Engineer: The target is the CRISPR-associated endoribonuclease Cas2 from the TACK group: MQYILVYDVSEDDVRNKLRRLLEDYGAKRIQYSAFTAELEEPQLMEIMQKAERLLRGVNGSLIAIPVCSKDESKRISIGRRMEETTVF

The starting binder is a nanobody, numbered sequentially along its chain: EVQLQASGGGLVQAGGSLRLSCAASGRTSRISAFAWFRQAPGKEREFVTAIKAFSGGTSYTDSVKGRFTISRDNAKNTVYLEMNSLKPEDTAVYYCATQTLGVGNDPSRPSLYSYWGQGTQVTVSS

Co-folded model of the target and the binder:
């Protein structure tokens, strides 16, 4: 199933670790702190458990929004697209 | 979807005890936290306690620490609130709520919770 993964993390080191966690599961960036990924539910729950450990004791959160393929095709973008070469 | 059924409220004298239950049904595999909130007449809904589904870590608002205990029965998808040493100021409608597909360090904001029970009345008389 397709998911949008959005995080808000104040500490740079923790934010970078969370980004790497998402990338390790094959997530693709769509905004500065937003990713899309094709995941099975066990993989998603594994991400959420690992993220909870990373966020322990810091200000931050991660949410996952499930998107079916029909609704994903309706995504609207305004402005400049995020490129794969975007620097953090 | 998650449906929540809260129960166990009632009338009790100050110093007494009650146990609230919140049974979850539907897509419960995605639950990442359970929480209890309460709302007294004329007041805003306030955070009472939460339990994280993955770690079991708990949080309590200061006014209930040492008196209230949240626990979870994973096999039944049910959370409990043990309330001891009850005070008249604990009088409120108690709501259970669940967060799905989200993790974070601060469980206290109502906007984190996608699903809410109907509430159960707790009345503490002096």
């Amino acid at each position: 199933m397709q998911y949008i993964l959005v995080y808000d993390v104040s500490e740079d080191d923790v934010r970078n670790k969370l980004r790497r966690l998402l990338e390790d599961y094959g997530a693709k960036r769509i905004q500065y702190s937003a990713f899309t990924a094709e995941l099975e539910e066990p993989q998603l729950m594994e991400i959420m458990q690992k993220a909870e450990r990373l966020l322990r004791g810091v200000n931050g959160s991660l949410i996952a929004i499930p998107v079916c393929s029909k609704d994903e095709s309706k995504r609207i973008s305004i402005g400049r697209r995020m490129e794969e070469t975007t620097v953090f | 979807e998650v449906q929540l059924q809260a129960s166990g409220g009632g009338l009790v004298q100050a110093g007494g005890s009650l146990r609230l239950s919140c049974a979850a049904s539907g897509r419960t595999s995605r639950i990442s936290a359970f929480a209890w909130f309460r709302q007294a007449p004329g007041k805003e809904r306030e955070f009472v306690t939460a339990i994280k589904a993955f770690s079991g870590g708990t949080s309590y608002t200061d006014s209930v620490k040492g008196r209230f205990t949240i626990s979870r029965d994973n096999a039944k998808n049910t959370v409990y609130l043990e309330m001891n040493s009850l005070k008249p100021e604990d009088t409120a409608v108690y709501y259970c709520a669940t967060q799905t597909l989200g993790v974070g360090n601060d469980p206290s904001r109502p906007s984190l919770y996608s699903y809410w029970g109907q509430g159960t009345q707790v009345t503490v008389s002096s």

Where do they meet?

Analyst: On a target surface combining a helix, from Glu41 to Leu55, with a loop and a strand running from Gly60 to Pro66. The binder's CDR1 and CDR2 face the helix, while CDR3 bonds to the strand's backbone. All structures and effects of sequence changes here are inferred by computation, not measured.

Engineer: Each step changes the parent sequence, the best binder so far. Is p.Ser29Phe/p.Val103Gly a predicted gain or loss?

Analyst: Seemingly a large loss, with no reliable binding pose. In the parent, Ser29 of CDR1 hydrogen-bonds to target Glu41. Val103 of CDR3 rests against target Met48, Ala51 and Glu52 and pairs its backbone with Leu62. Phenylalanine lacks the hydroxyl and glycine lacks the packing side chain, so either could be responsible.

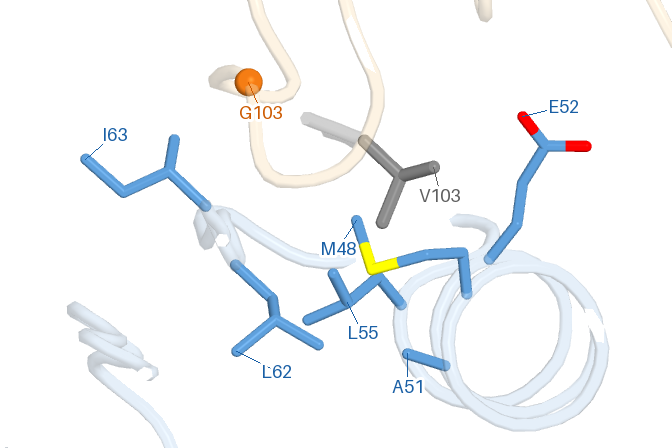
The p.Val103Gly change laid onto the parent's pose near target Met48, Ala51, Glu52 and Leu62, with the old side chain gray, the new residue orange and the target blue. The close-ups each come from a single predicted structure, whose polar contacts are dashed; only those that persist from model to model count as bonds in the text.

Engineer: What does p.Ser55Lys/p.Leu101Val do to affinity?

Analyst: It sharply reduces predicted affinity, and the binder's placement becomes uncertain. Ser55 in CDR2 normally hydrogen-bonds to target Glu52, while Leu101 in CDR3 touches target Ala64 and Pro66 and bonds to the Ala64 backbone. Lysine complements glutamate in charge but may be too long, and valine may be too short to replace leucine.

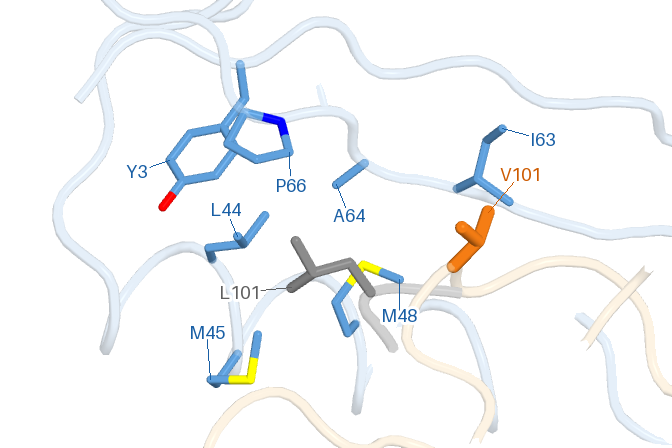
The p.Leu101Val change laid onto the parent's pose near target Leu44, Ala64 and Pro66.

Engineer: Summarise the binding consequence of p.Gly102Phe.

Analyst: Greatly reduced binding is predicted, without a dependable pose. Gly102 grazes target Met48, Leu62 and Ile63, and sits between the CDR3 residues that pair with the strand. In this parent, the loop may struggle to accommodate a ring or the loss of glycine's flexibility.

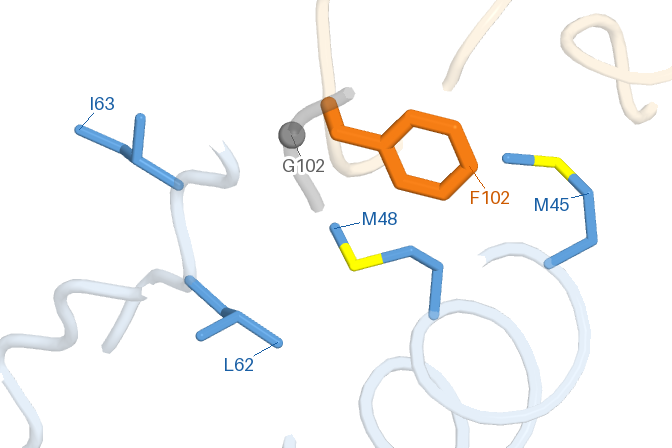
The p.Gly102Phe change near target Met48, Leu62 and Ile63.

Engineer: Does p.Phe54Tyr/p.Gly104His give better affinity than the parent sequence?

Analyst: No, much poorer predicted affinity. Phe54 in CDR2 lies against target Met45, Met48, Gln49 and Glu52; tyrosine loses Met45, perhaps because its hydroxyl suits that greasy neighbour poorly. In CDR3, His104 presses on target Ser61, which glycine only brushes. Binder Val103 trades target Ala51 for Leu55, and binder Asn105 bonds to the target's Val58 backbone, suggesting a shifted loop. Neither change is isolated.

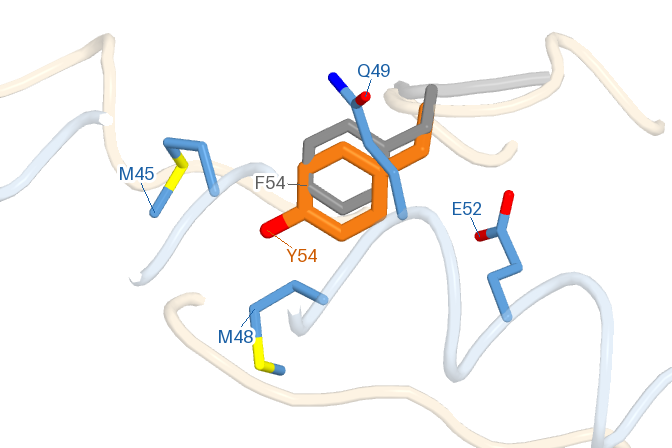
The p.Phe54Tyr change near target Met45, Met48, Gln49 and Glu52.

Engineer: Is p.Ser29Arg/p.Val103Asn a gain or a loss?

Analyst: A large predicted loss, with no trustworthy pose. Arginine could in principle pair with target Glu41, but it is far longer than the serine that bonds there. Asparagine puts a polar amide where valine meets target Met48 and Ala51, plausibly a poor match.

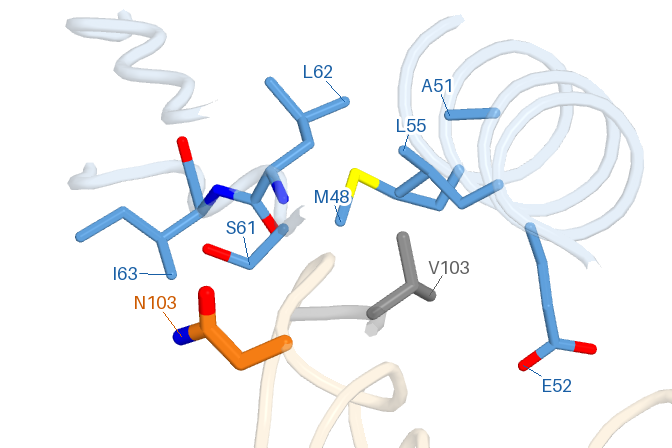
The p.Val103Asn change laid onto the parent's pose near target Met48, Ala51 and Leu62.

Engineer: What does p.Lys52Arg/p.Gly102Phe do to affinity?

Analyst: It lowers predicted affinity steeply, leaving the pose unresolved. Binder Lys52 in CDR2 leans on target Glu52, and arginine keeps the charge with a broader tip. Phe102 alone already unsettles this parent, so little can be concluded about the arginine.

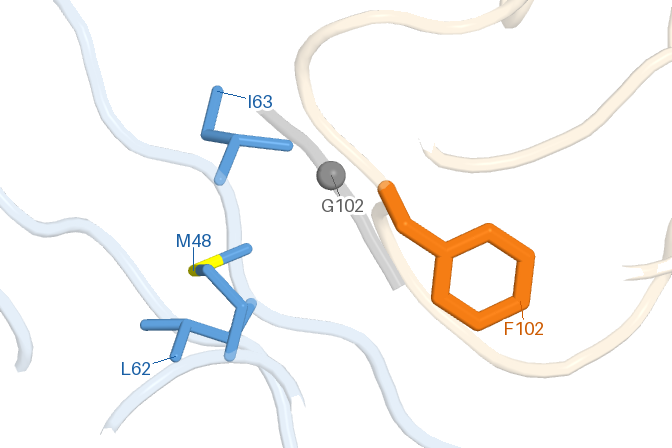
The p.Gly102Phe change laid onto the parent's pose near target Met48, Leu62 and Ile63.

Engineer: Summarise the effect of p.Ser32Thr.

Analyst: Enhanced binding is predicted, and this becomes the parent sequence. Ser32 in CDR1 has no steady target contact, whereas threonine lightly touches target Met45 and Glu52. Binder Arg27 gains a salt bridge to target Glu41, and binder Asn105 bonds to the backbone of target Leu55 and Val58. The added methyl may help by settling the surrounding loops.

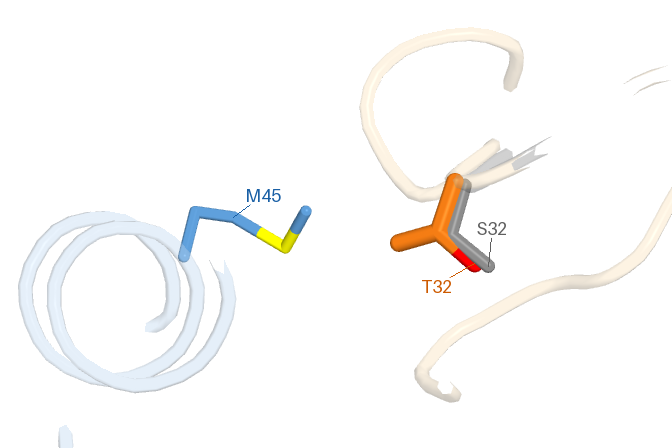
The p.Ser32Thr change near target Met45.

Engineer: Does p.Gly57Ser/p.Thr100Val improve on that parent's affinity?

Analyst: Yes, better predicted affinity, so both are carried forward. Neither binder position, 57 in CDR2 or 100 in CDR3, touches the target steadily before or after. Binder Asn105 even loses its new bonds, and binder Ser55 loses a backbone bond to target Glu52. The contacts do not explain the gain.

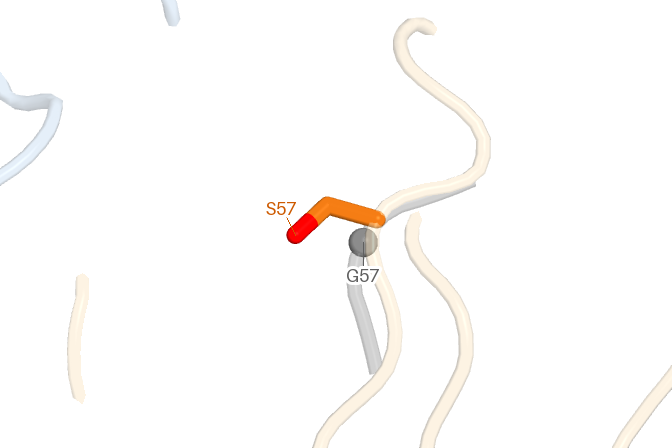
The p.Gly57Ser change, with no target residue close enough to be drawn.

Engineer: Is p.Phe54Ile a gain or a loss?

Analyst: Seemingly a loss in predicted binding. Isoleucine keeps target Met48 and Gln49 but gives up Met45 and Glu52, although binder Ser55 regains its backbone bond. Being hydrophobic appears insufficient here: the flat phenyl ring covers more of the helix.

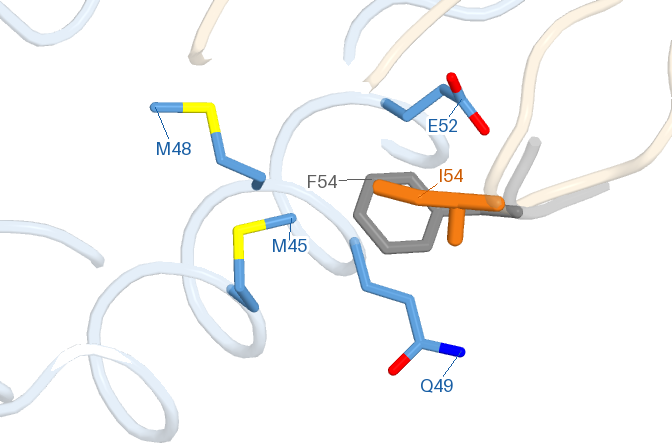
The p.Phe54Ile change near target Met45, Met48, Gln49 and Glu52.

Engineer: What does p.Leu101Phe/p.Gly104Leu do to affinity?

Analyst: It reduces predicted affinity greatly. Leu101 in this parent touches target Leu44, Ala64 and Pro66. Phenylalanine keeps the Ala64 backbone bond but leaves Pro66 and reaches Glu41 and Met45, while binder Arg27 and Ser29 lose their bonds to Glu41. Leu104 meets target Ser61. Despite gains at binder Ser55, Val103 and Asn105, the ring may crowd out CDR1, or bulk at 104 may distort CDR3.

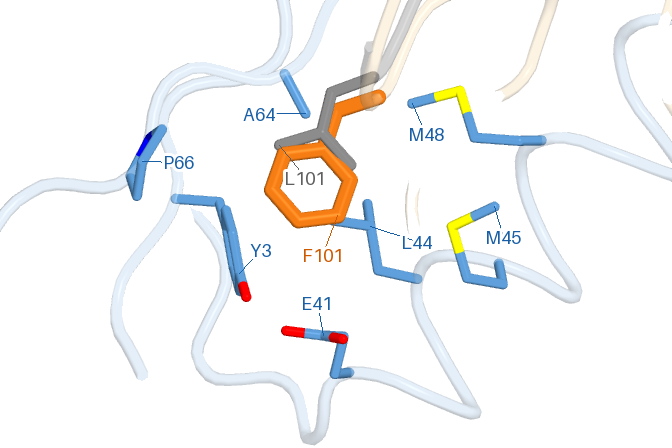
The p.Leu101Phe change near target Glu41, Leu44, Met45, Ala64 and Pro66.

Engineer: Summarise the consequence of p.Ser55Thr/p.Asn105Ile.

Analyst: Essentially unaltered binding is predicted, so the parent stays. Thr55 keeps the hydrogen bond to target Glu52, adds a backbone bond and packs against Glu52, Arg53 and Arg56. In CDR3, Ile105 swaps light contact around the target's loop for packing on its Ile63. Binder Phe54 gains a backbone bond to Glu52, but Leu101 loses target Leu44. Gains and losses may cancel.

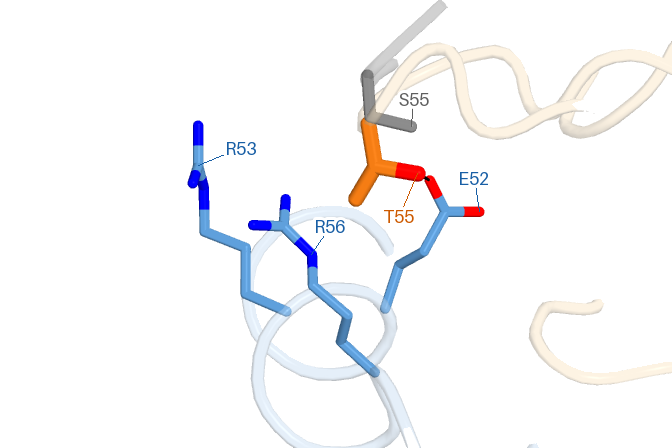
The p.Ser55Thr change near target Glu52, Arg53 and Arg56.

Engineer: Does p.Asn105Ser give better affinity than the parent?

Analyst: No, about equal predicted affinity, and it is not kept. Asparagine only skims the target between Leu55 and Gly60, whereas serine hydrogen-bonds to the backbone of target Val58 and Gly60. Bonds at this edge may merely replace bonds to water.

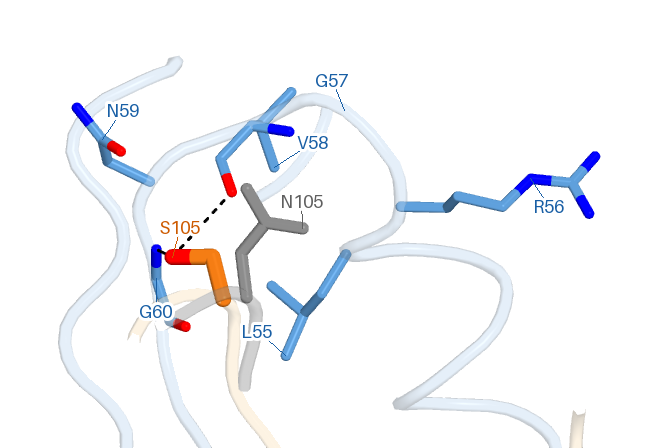
The p.Asn105Ser change near the target stretch from Leu55 to Gly60.

Engineer: Is p.Phe54Tyr/p.Leu101Ile a gain or a loss?

Analyst: A large predicted loss, with no settled pose. Isoleucine branches next to the backbone, which may spoil leucine's fit against target Leu44, Ala64 and Pro66. Tyr54 retains a pose in the earlier variant, so suspicion leans toward Ile101, though that variant also fares badly.

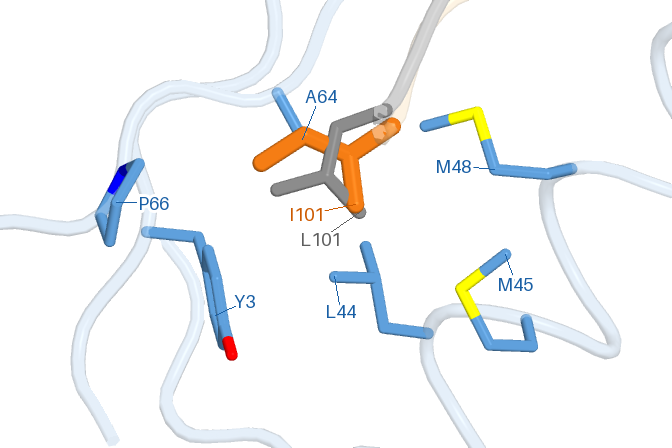
The p.Leu101Ile change near target Leu44, Ala64 and Pro66.

Engineer: What does p.Ser29Asp/p.Arg30Leu do to affinity?

Analyst: It reduces predicted affinity. Asp29 replaces a hydrogen bond to target Glu41 with a nearby negative charge. Arg30, which packs against that glutamate, becomes a leucine that only grazes target Glu41 and Met45. Repulsion and the lost positive charge probably both make CDR1 a poorer partner.

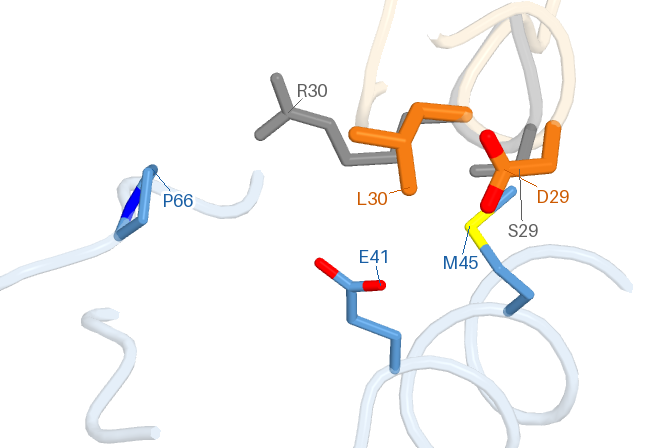
The p.Ser29Asp/p.Arg30Leu changes near target Glu41, Met45 and Pro66.

Engineer: Summarise the consequence of p.Phe54Met/p.Leu101Ile.

Analyst: Greatly reduced binding is predicted, and no convincing pose emerges. Flexible methionine replaces the ring lying along the target helix, while Ile101 again reshapes the side chain beside target Ala64. Isoleucine is common to this step and the earlier one with Tyr54, but both also remove Phe54.

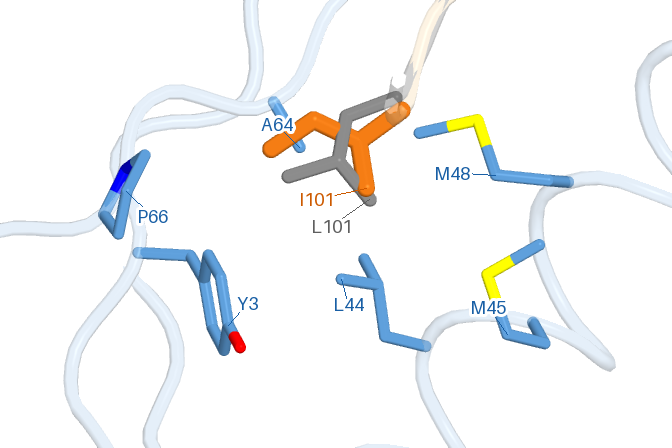
The p.Leu101Ile change near target Leu44, Met48, Ala64 and Pro66.

Engineer: Does p.Ser29Phe/p.Leu101Lys give better affinity than the parent?

Analyst: No, far poorer predicted affinity, with the placement again uncertain. Phe29 cannot supply serine's hydrogen bond to target Glu41. Lys101 brings a charge to the nonpolar patch of target Leu44, Ala64 and Pro66, where burying it would probably be costly.

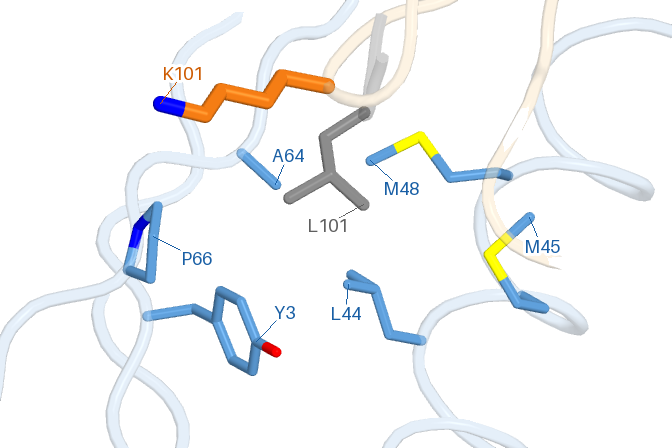
The p.Leu101Lys change near target Leu44, Ala64 and Pro66.

Engineer: Is p.Gly102Phe/p.Leu112Ser a gain or a loss?

Analyst: Seemingly a gain in predicted binding, and both changes are kept. Phe102 packs against target Ser61 and Ile63, where glycine offers only glancing contact, although binder Ser55 loses its hydrogen bond to target Glu52. Position 112 in CDR3 has no steady target contact either way. The same phenylalanine is heavily penalised in the starting sequence, so its value evidently depends on context. Ser112, or the inherited Thr32, Ser57 and Val100, may let the loop accommodate it.

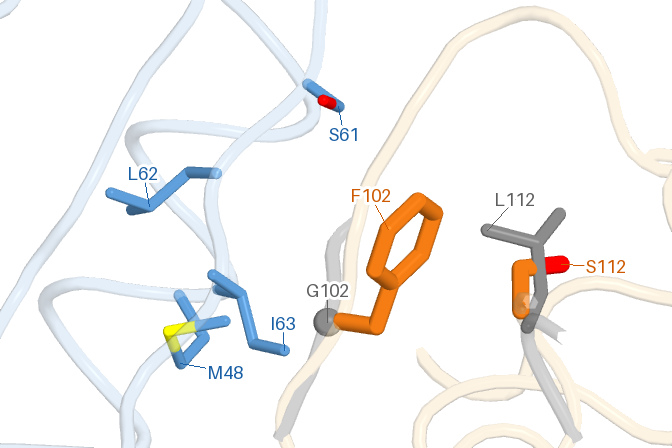
The p.Gly102Phe/p.Leu112Ser changes, with target Met48, Ser61, Leu62 and Ile63.

Engineer: Which design is best overall?

Analyst: The one carrying p.Ser32Thr/p.Gly57Ser/p.Thr100Val/p.Gly102Phe/p.Leu112Ser, which has a confidently modelled interface and is predicted to bind far better than the start: EVQLQASGGGLVQAGGSLRLSCAASGRTSRITAFAWFRQAPGKEREFVTAIKAFSGSTSYTDSVKGRFTISRDNAKNTVYLEMNSLKPEDTAVYYCATQVLFVGNDPSRPSSYSYWGQGTQVTVSS

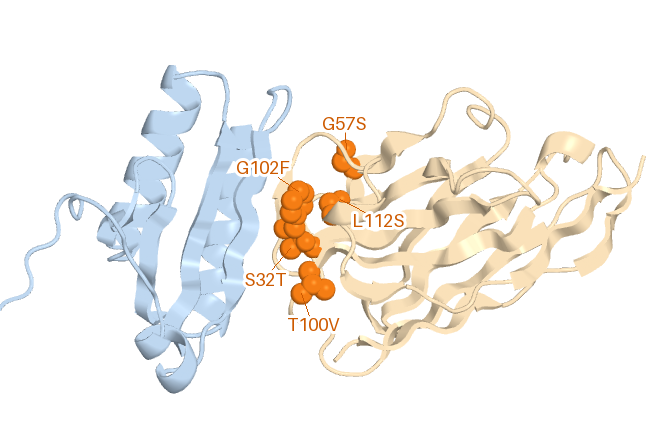
The final complex, with the target pale blue, the binder pale orange and side chains that differ from the start as orange spheres.

Engineer: What does this target want from a binder?

Analyst: The predictions favor a CDR3 that pairs its backbone with target Leu62 and Ala64 and presents nonpolar side chains: Leu101 against Leu44 and Ala64, and Val103 against Met48 and Ala51. Phe102 can cover target Ser61 and Ile63, but only in a suitable background. Along the helix, they favor Phe54 spanning target Met45 to Glu52, binder Lys52 beside Glu52, and a small hydrogen-bond donor at 29 with positive Arg30 facing target Glu41.

They disfavor negative charge near Glu41, replacing Phe54, Leu101 or Val103, and bulk at binder position 104, though most of that evidence comes from paired changes. Extra contacts at binder positions 55 and 105 bring no clear benefit, whereas modest changes beside the interface, such as Thr32, can improve predicted binding.